An arginine on one of the target's helices sits where the binder's three CDR loops meet. The target is a DUF416 family protein from Chitinophagaceae, and the binder is a nanobody (VHH). All structures here are computed, and each verdict on binding is a prediction from a modelled interface, with nothing measured.

Target sequence: MPLLYATYKEEIKPLVEKLPEEKLLFAAVWTADYLDRQYGIYFNHIGHKEERDVLQNAIAFLWNVVDDAAAINLTEQRRHLKLVRNIDIDNLDFAIPDQCGILKIMEATESALVFVKNKNVNNVVDIGWHPIEVLNSVKDSVIPWYETPPNYEIDDPFFKEELTAQMRLYSFLNSNEPVSSAEKKIFRL

Starting nanobody: QVQLVESGGGLVQAGDSLRVSCAGSGFEYIVSLWGWFRQAPGKEREFVASIKTFNRTNYADSVRGRFTISRDNAESMMYLQMNSLKPEDTAVYYCAATEEYPSYSSSEEEYDYWGQGTQVTVSS

A model of the two together, with the target as the first chain:
Amino acid sequence: MPLLYATYKEEIKPLVEKLPEEKLLFAAVWTADYLDRQYGIYFNHIGHKEERDVLQNAIAFLWNVVDDAAAINLTEQRRHLKLVRNIDIDNLDFAIPDQCGILKIMEATESALVFVKNKNVNNVVDIGWHPIEVLNSVKDSVIPWYETPPNYEIDDPFFKEELTAQMRLYSFLNSNEPVSSAEKKIFRL
Amino acid sequence: QVQLVESGGGLVQAGDSLRVSCAGSGFEYIVSLWGWFRQAPGKEREFVASIKTFNRTNYADSVRGRFTISRDNAESMMYLQMNSLKPEDTAVYYCAATEEYPSYSSSEEEYDYWGQGTQVTVSS
């Protein structure tokens, strides 16, 4: 089991749950974009550049929604979601960090697209867990929940850096400051 | 209106293989999560297997290594290949699906649509 879920559940998830709709969308799109910047090149390494292009186009659409929610185009939302859900990459192994990273880009992008239509907080409330799951894969701890691995220390610098970055992002989003795609580079993008 | 129709059930002997299918129609989106559940006489319905977008699968411990779930998005189909069948696998098998973004694939509450079931009987 991922080492930091108790910490995430107690300290990070409540900050995400409290976010208003526009800030939730920002957090979801930002996370997908961050994952693509970190792990998206592995699509190219395995010969799936076209699938990465699908995700990057969906992320660009999502940033446009962040910037202009009043002009949401649900026909385009449906088109992007259909393309993302049709990504079919055989034999992804979640225990392999690069392949976990690819999976998490796809899942974060899918959840953000669904959220644009249905506005259900539950679609995006765990968005911050996606990057942590990739880090767990790096630590060779990505195993099905019923085969929980040993806990890694909460103060491990590897996880602490990620949690600190998320705390900074979500604390900013919980402020009264408005957000648009212009703010994405204030953080580690 | 979404409809799910199972097929391929039947009577087989222990050790045999069987493939059950679920045909879906009426979806607005590509299905995000397909699931197979089963219910033996006198028992509660239990999770068997699920397949999400990007072919991420989950299996109950009792079937892991023997059953293989798959999907075909173009045809709105889900399949369950059941190998090395045991009398304990005797049950009505139900397909289930959702177009939402579910949190837990083994939870019945996450599935919006259900088929009527197909009987699988494994004799000694």
């Amino acid at each position: 089991m991922p080492l930091l879920y108790a910490t995430y559940k107690e300290e990070i998830k409540p900050l995400v749950e409290k976010l208003p709709e526009e800030k939730l969308l920002f957090a979801a799109v930002w996370t997908a974009d961050y994952l693509d910047r970190q792990y998206g090149i592995y699509f190219n390494h395995i010969g799936h550049k076209e699938e990465r292009d699908v995700l990057q186009n969906a992320i660009a659409f999502l940033w446009n929604v962040v910037d202009d929610a009043a002009a949401i185009n649900l026909t385009e939302q449906r088109r992007h979601l259909k393309l993302v859900r049709n990504i079919d990459i055989d034999n992804l192994d979640f225990a392999i960090p690069d392949q976990c990273g690819i999976l998490k880009i796809m899942e974060a992008t899918e959840s953000a697209l669904v959220f644009v239509k249905n506005k259900n907080v539950n679609n995006v409330v765990d968005i911050g867990w996606h990057p942590i799951e990739v880090l767990n894969s790096v630590k060779d701890s990505v195993i099905p929940w019923y085969e929980t691995p040993p806990n890694y220390e909460i103060d491990d610098p590897f996880f602490k850096e990620e949690l600190t970055a998320q705390m900074r992002l979500y604390s900013f989003l919980n402020s009264n400051e408005p957000v648009s795609s212009a703010e994405k580079k204030i953080f580690r993008l | 209106q979404v409809q799910l129709v199972e097929s391929g059930g039947g009577l087989v002997q222990a050790g045999d293989s069987l493939r059950v299918s679920c045909a879906g129609s009426g979806f607005e989106y590509i299905v995000s999560l397909w699931g197979w559940f089963r219910q033996a006489p006198g028992k509660e319905r239990e999770f068997v297997a699920s397949i999400k977008t990007f072919n991420r699968t989950n299996y109950a411990d009792s079937v892991r290594g023997r059953f293989t779930i798959s999907r075909d998005n173009a045809e709105s189909m889900m399949y369950l290949q059941m190998n090395s069948l045991k009398p304990e696998d005797t049950a009505v098998y139900y397909c289930a699906a959702t177009e939402e973004y579910p949190s837990y694939s083994s939870s019945e509450e996450e599935y919006d649509y259900w088929g009527q079931g197909t009987q699988v009987t494994v004799s000694s």

Numbering is sequential along each chain, with no antibody scheme applied. The arginine is target R85, met by binder I30 in CDR1, T53 in CDR2, and the backbone of E99 and E100 in CDR3. The starting nanobody serves as the current lead until a mutation improves on it.

Round 1 makes Y29→H, and its predicted binding outcome, compared with the current lead, is a wash. In CDR1, the tyrosine rests against target R78 and L81 and hydrogen-bonds to target K117. Histidine keeps the contacts with R78 and L81 but drops the bond, which suggests that this bond adds little. Y29 stays.

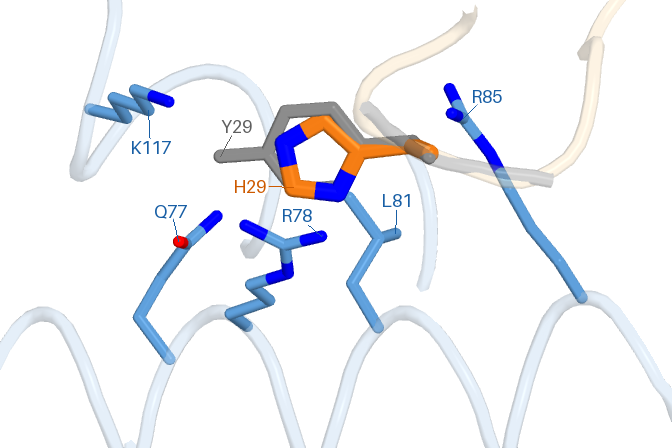
Y29→H near target R78, L81 and K117, with the old side chain gray, the new one orange and the target's residues blue. The close-ups each come from a single predicted structure, whose polar contacts are dashed; only those that persist from model to model count as bonds in the text.

If the round 2 mutation, K52→I, were made, binding would probably be severely compromised. The CDR2 lysine only grazes target E107, and isoleucine finds no stable partner. Binder N73 also loses its hydrogen bond to target N86. These small changes hardly explain so large a drop, though the lysine may offer useful positive charge near E107 or support the loop's shape. K52 stays.

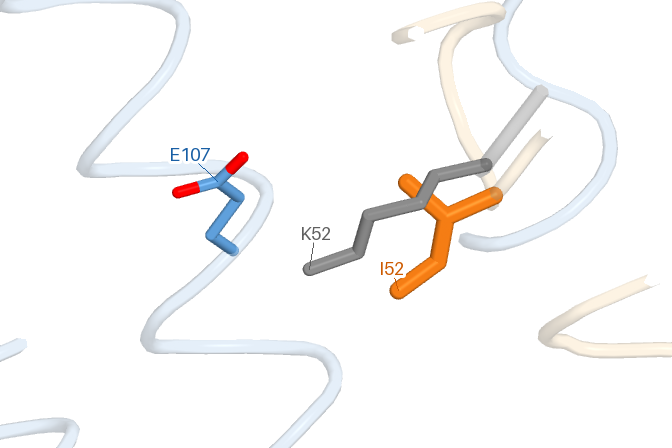
K52→I beside target E107.

Carrying Y29→T in round 3, the binder is predicted to attach more firmly. Threonine still touches target R78, gives up the tyrosine's contacts with target L81 and K117, and forms a hydrogen bond to target R85. A hydroxyl held close to the backbone seems better placed here than one at the tip of a ring. T29 joins the current lead.

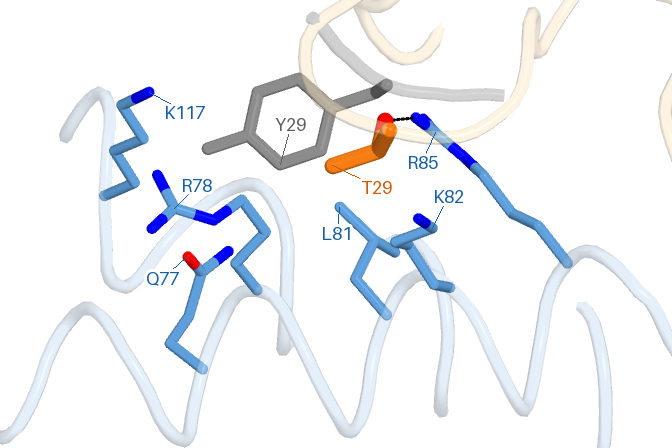
Y29→T among target R78, L81, R85 and K117.

Round 4 tries Y101→F, and the computed outcome against the current lead is about even. This CDR3 tyrosine lies against target E110, S111 and N123 and hydrogen-bonds to the backbone of target E107. Phenylalanine lacks that bond but keeps the other contacts and adds target V114, while binder F54 loses touch with target E110. The hydroxyl appears dispensable, or its loss is offset. The mutation is not kept.

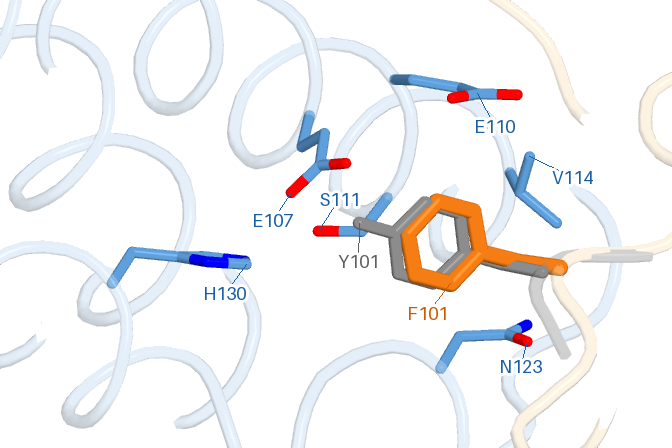
Y101→F with target E107, E110, S111, V114 and N123.

With N55→S in round 5, binding would probably be much the same. The CDR2 asparagine hydrogen-bonds to D88 in a target loop, whereas the shorter serine scarcely reaches it. The bond may be worth little because water can satisfy both partners about as well. N55 stays.

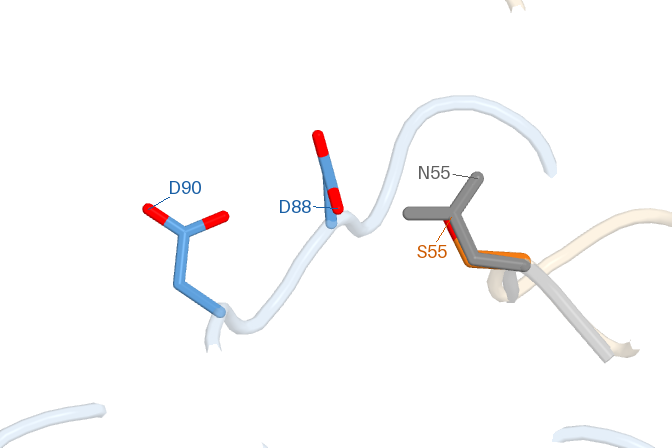
N55→S near target D88 and D90.

Carrying F54→V in round 6, the binder is expected to attach far less firmly. The CDR2 phenylalanine nestles among target V84, I87, L103, M106, E107 and E110, a largely hydrophobic patch. The valine variant cannot be placed reliably on the target, so its contacts are unknown. A small branched side chain probably leaves much of this patch uncovered. F54 stays.

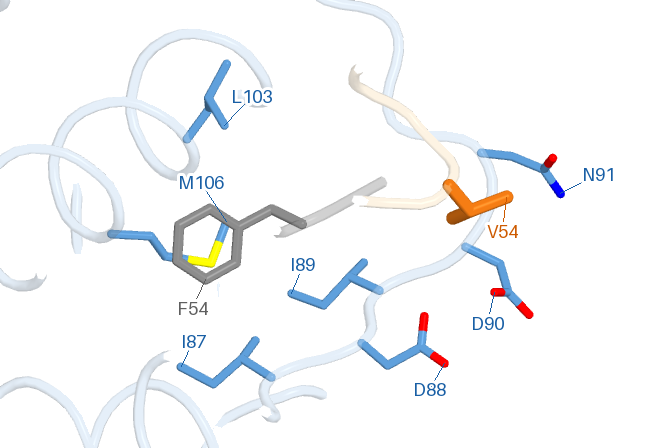
F54→V, laid onto the earlier design's pose, with target I87, L103 and M106.

Round 7 makes Y101→V, and the predicted outcome relative to the current lead is a gain. Valine gives up the tyrosine's bond to target E107, keeps contact with target E110 and S111, adds target V114, and hydrogen-bonds through its backbone to target N123. Elsewhere, binder S103 gains a hydrogen bond to target D126, and binder E100 loses its backbone bond to target R85. Phenylalanine also reaches V114 without benefit, so the likelier reason is that a smaller residue lets CDR3 settle differently. V101 is carried forward with T29.

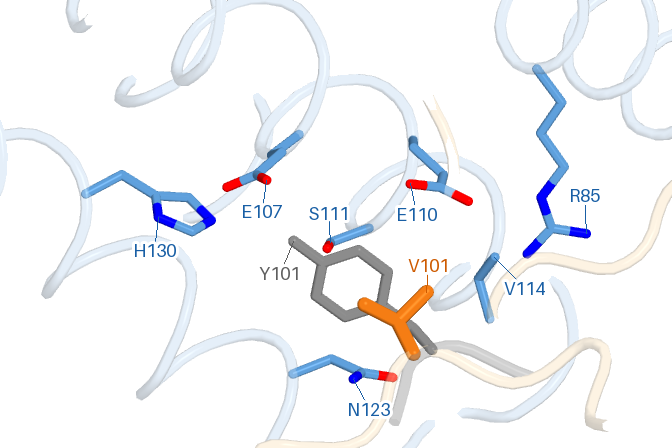
Y101→V among target E107, E110, S111, V114 and N123.

If T29→V were made, as in round 8, binding would probably be compromised. In the current lead, the threonine touches target R78, L81 and K82 and hydrogen-bonds to target R85. Valine retains only R78 and L81. Binder E28 also loses its contact and salt bridge with target R78, and binder V101 parts from target S111. Valine is nearly the shape of threonine, which points to the hydroxyl as the useful feature. T29 stays.

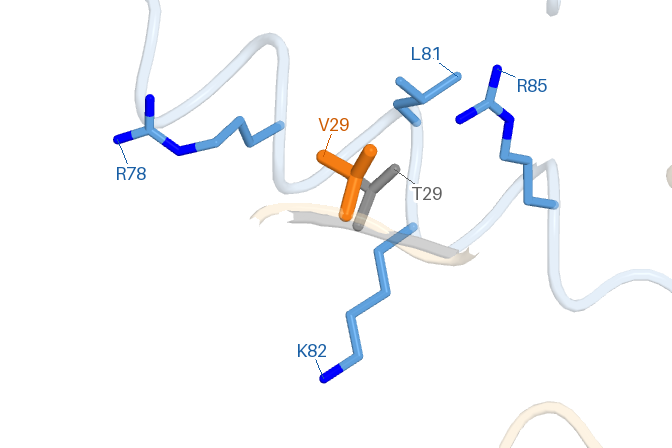
T29→V with target R78, L81, K82 and R85.

Carrying T29→H in round 9, the binder is predicted to hold less firmly. Histidine meets target R78 and L81 but misses target K82 and the bond to R85, and binder E28 no longer leans on target R78. Polarity alone seems insufficient, since the bonding group must also sit where R85 can meet it. The current lead is unchanged.

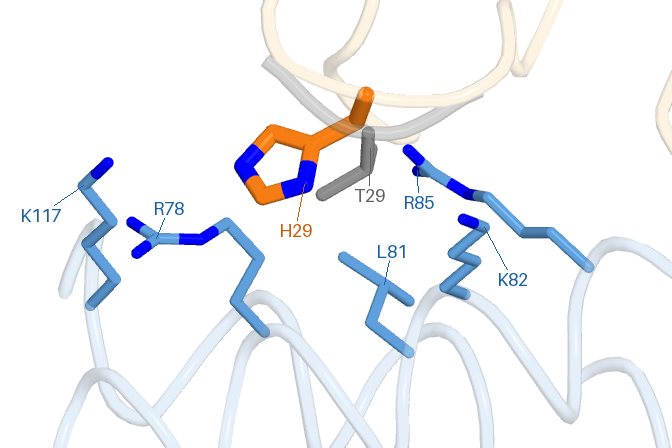
T29→H near target R78, L81, K82 and R85.

Round 10 tries I30→S, and the modelled outcome against the current lead is a loss. The CDR1 isoleucine lies along target R85 and N86. Serine preserves the backbone hydrogen bond to R85 but loses the side-chain packing. Contacts also lapse between binder R56 and target F94, and between binder V101 and target S111. Arginine has a nonpolar stem, which isoleucine probably covers better than serine can. I30 stays.

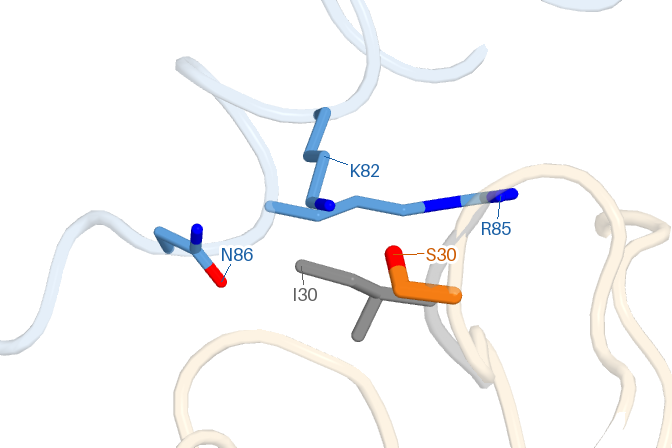
I30→S beside target K82, R85 and N86.

With T53→E in round 11, binding would probably be greatly weakened. The CDR2 threonine fits against target R85 and E110 and hydrogen-bonds to the latter. No dependable arrangement of the complex emerges for glutamate. A plausible cause is that it puts a longer, negatively charged side chain next to the carboxylate of E110. T53 stays.

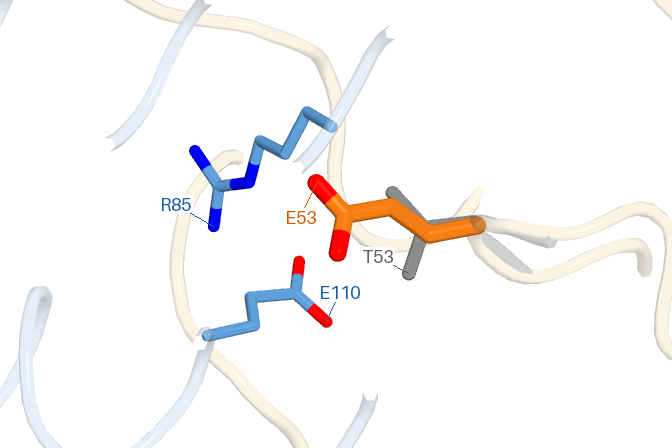
T53→E, laid onto the earlier design's pose, with target R85 and E110.

Carrying T53→Y in round 12, the binder is expected to grip far less firmly. Like threonine, tyrosine touches target R85 and E110 and bonds to E110, but the nanobody shifts position. Binder E28 and T29 come away from target R78, breaking the E28 salt bridge, while binder N73 gains a hydrogen bond to target N86. The ring apparently fits only at the expense of CDR1's hold. The mutation is dropped.

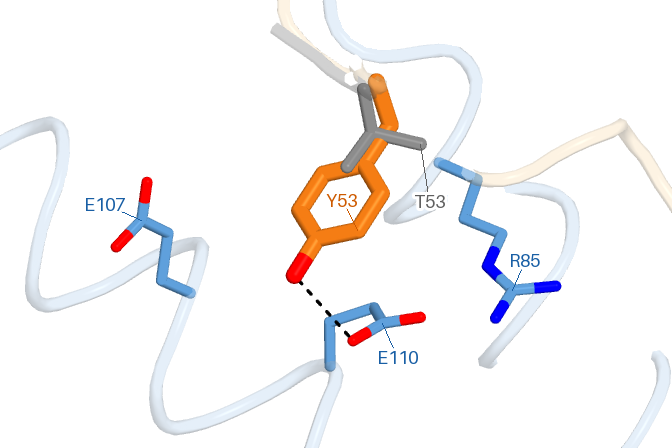
T53→Y with target R85, E107 and E110.

Round 13 makes S32→E, and the predicted outcome compared with the current lead is a loss. The CDR1 serine only brushes target R85 and E110. Glutamate presses against both, and binder N73 gains a bond to target N86, but the new negative charge sits close to that of E110. Repulsion probably outweighs the added contact. S32 stays.

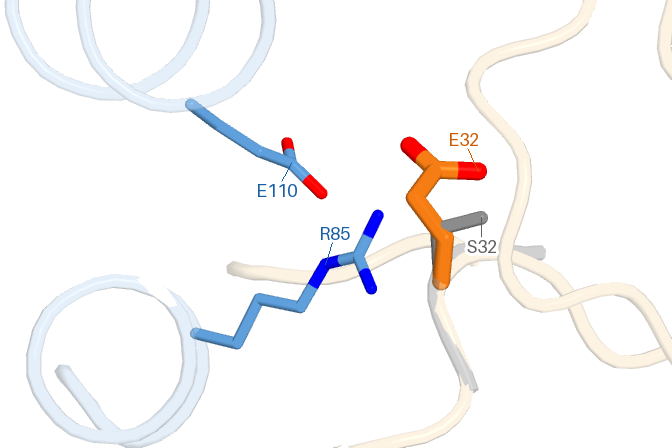
S32→E near target R85 and E110.

If the round 14 mutation, S103→Y, were made, binding would probably be improved. The CDR3 serine hydrogen-bonds to target D126. Tyrosine trades that bond for contact with target Y5 and W129, plus a hydrogen bond to W129. Its ring and hydroxyl seem well matched to an aromatic patch beyond serine's reach. Y103 joins T29 and V101 in the current lead.

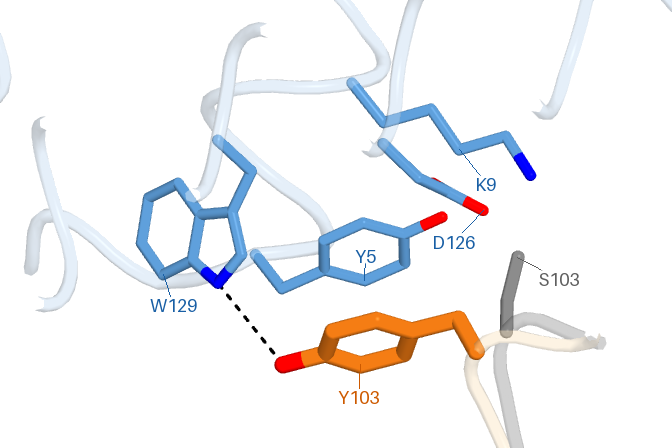
S103→Y among target Y5, D126 and W129.

Carrying F54→M in round 15, the binder is predicted to attach much less firmly. Methionine keeps target I87 and M106 and reaches target D88 and I89, but abandons the ring's contacts with target V84, L103, E107 and E110. Binder T53 also loses its packing against target E110, while binder N73 gains a bond to target N86. Together with the valine result, this suggests that the patch needs a broad, flat ring as well as hydrophobicity. F54 stays.

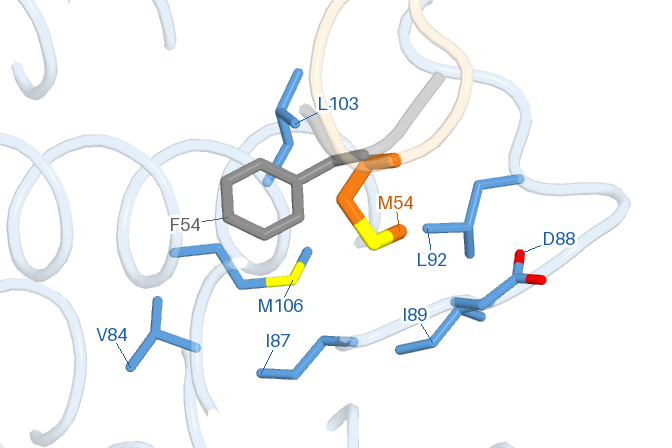
F54→M with target V84, I87, D88, I89, L103 and M106.

The best design overall is Y29→T/Y101→V/S103→Y. It is predicted to bind far better than the starting nanobody, and its interface is modelled with confidence.

Final nanobody: QVQLVESGGGLVQAGDSLRVSCAGSGFETIVSLWGWFRQAPGKEREFVASIKTFNRTNYADSVRGRFTISRDNAESMMYLQMNSLKPEDTAVYYCAATEEVPYYSSSEEEYDYWGQGTQVTVSS

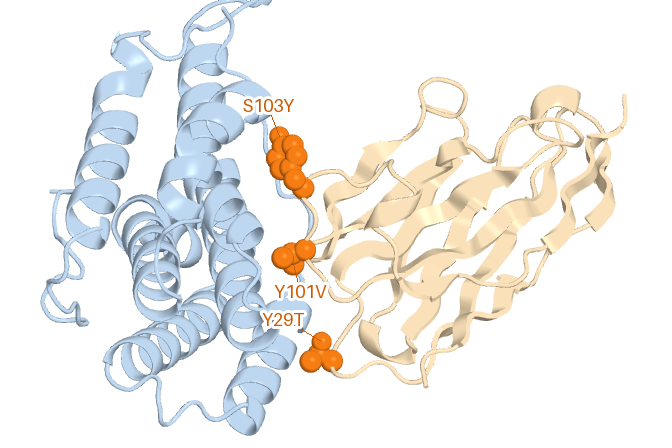
The whole final complex, with the target pale blue, the binder pale orange and the side chains that differ from the start as orange spheres.

The predictions favor a binder that surrounds target R85 and fills the neighbouring hydrophobic patch. In CDR1, that means a short hydroxyl-bearing threonine at 29 to bond with R85 and a nonpolar isoleucine at 30 to lie along it. In CDR2, they favor a compact threonine at 53 bonded to target E110, a phenylalanine ring at 54, and lysine at 52 despite its slight contact. In CDR3, they favor a small hydrophobic valine at 101 and a tyrosine at 103 against target Y5 and W129. Binder position 55 accepts either asparagine or serine. The changes predicted to be worth avoiding are negative charge at 32 or 53 near target E110, a bulky ring at 53, a small polar residue at 30, loss of the threonine hydroxyl at 29, and aliphatic replacements for binder K52 or F54.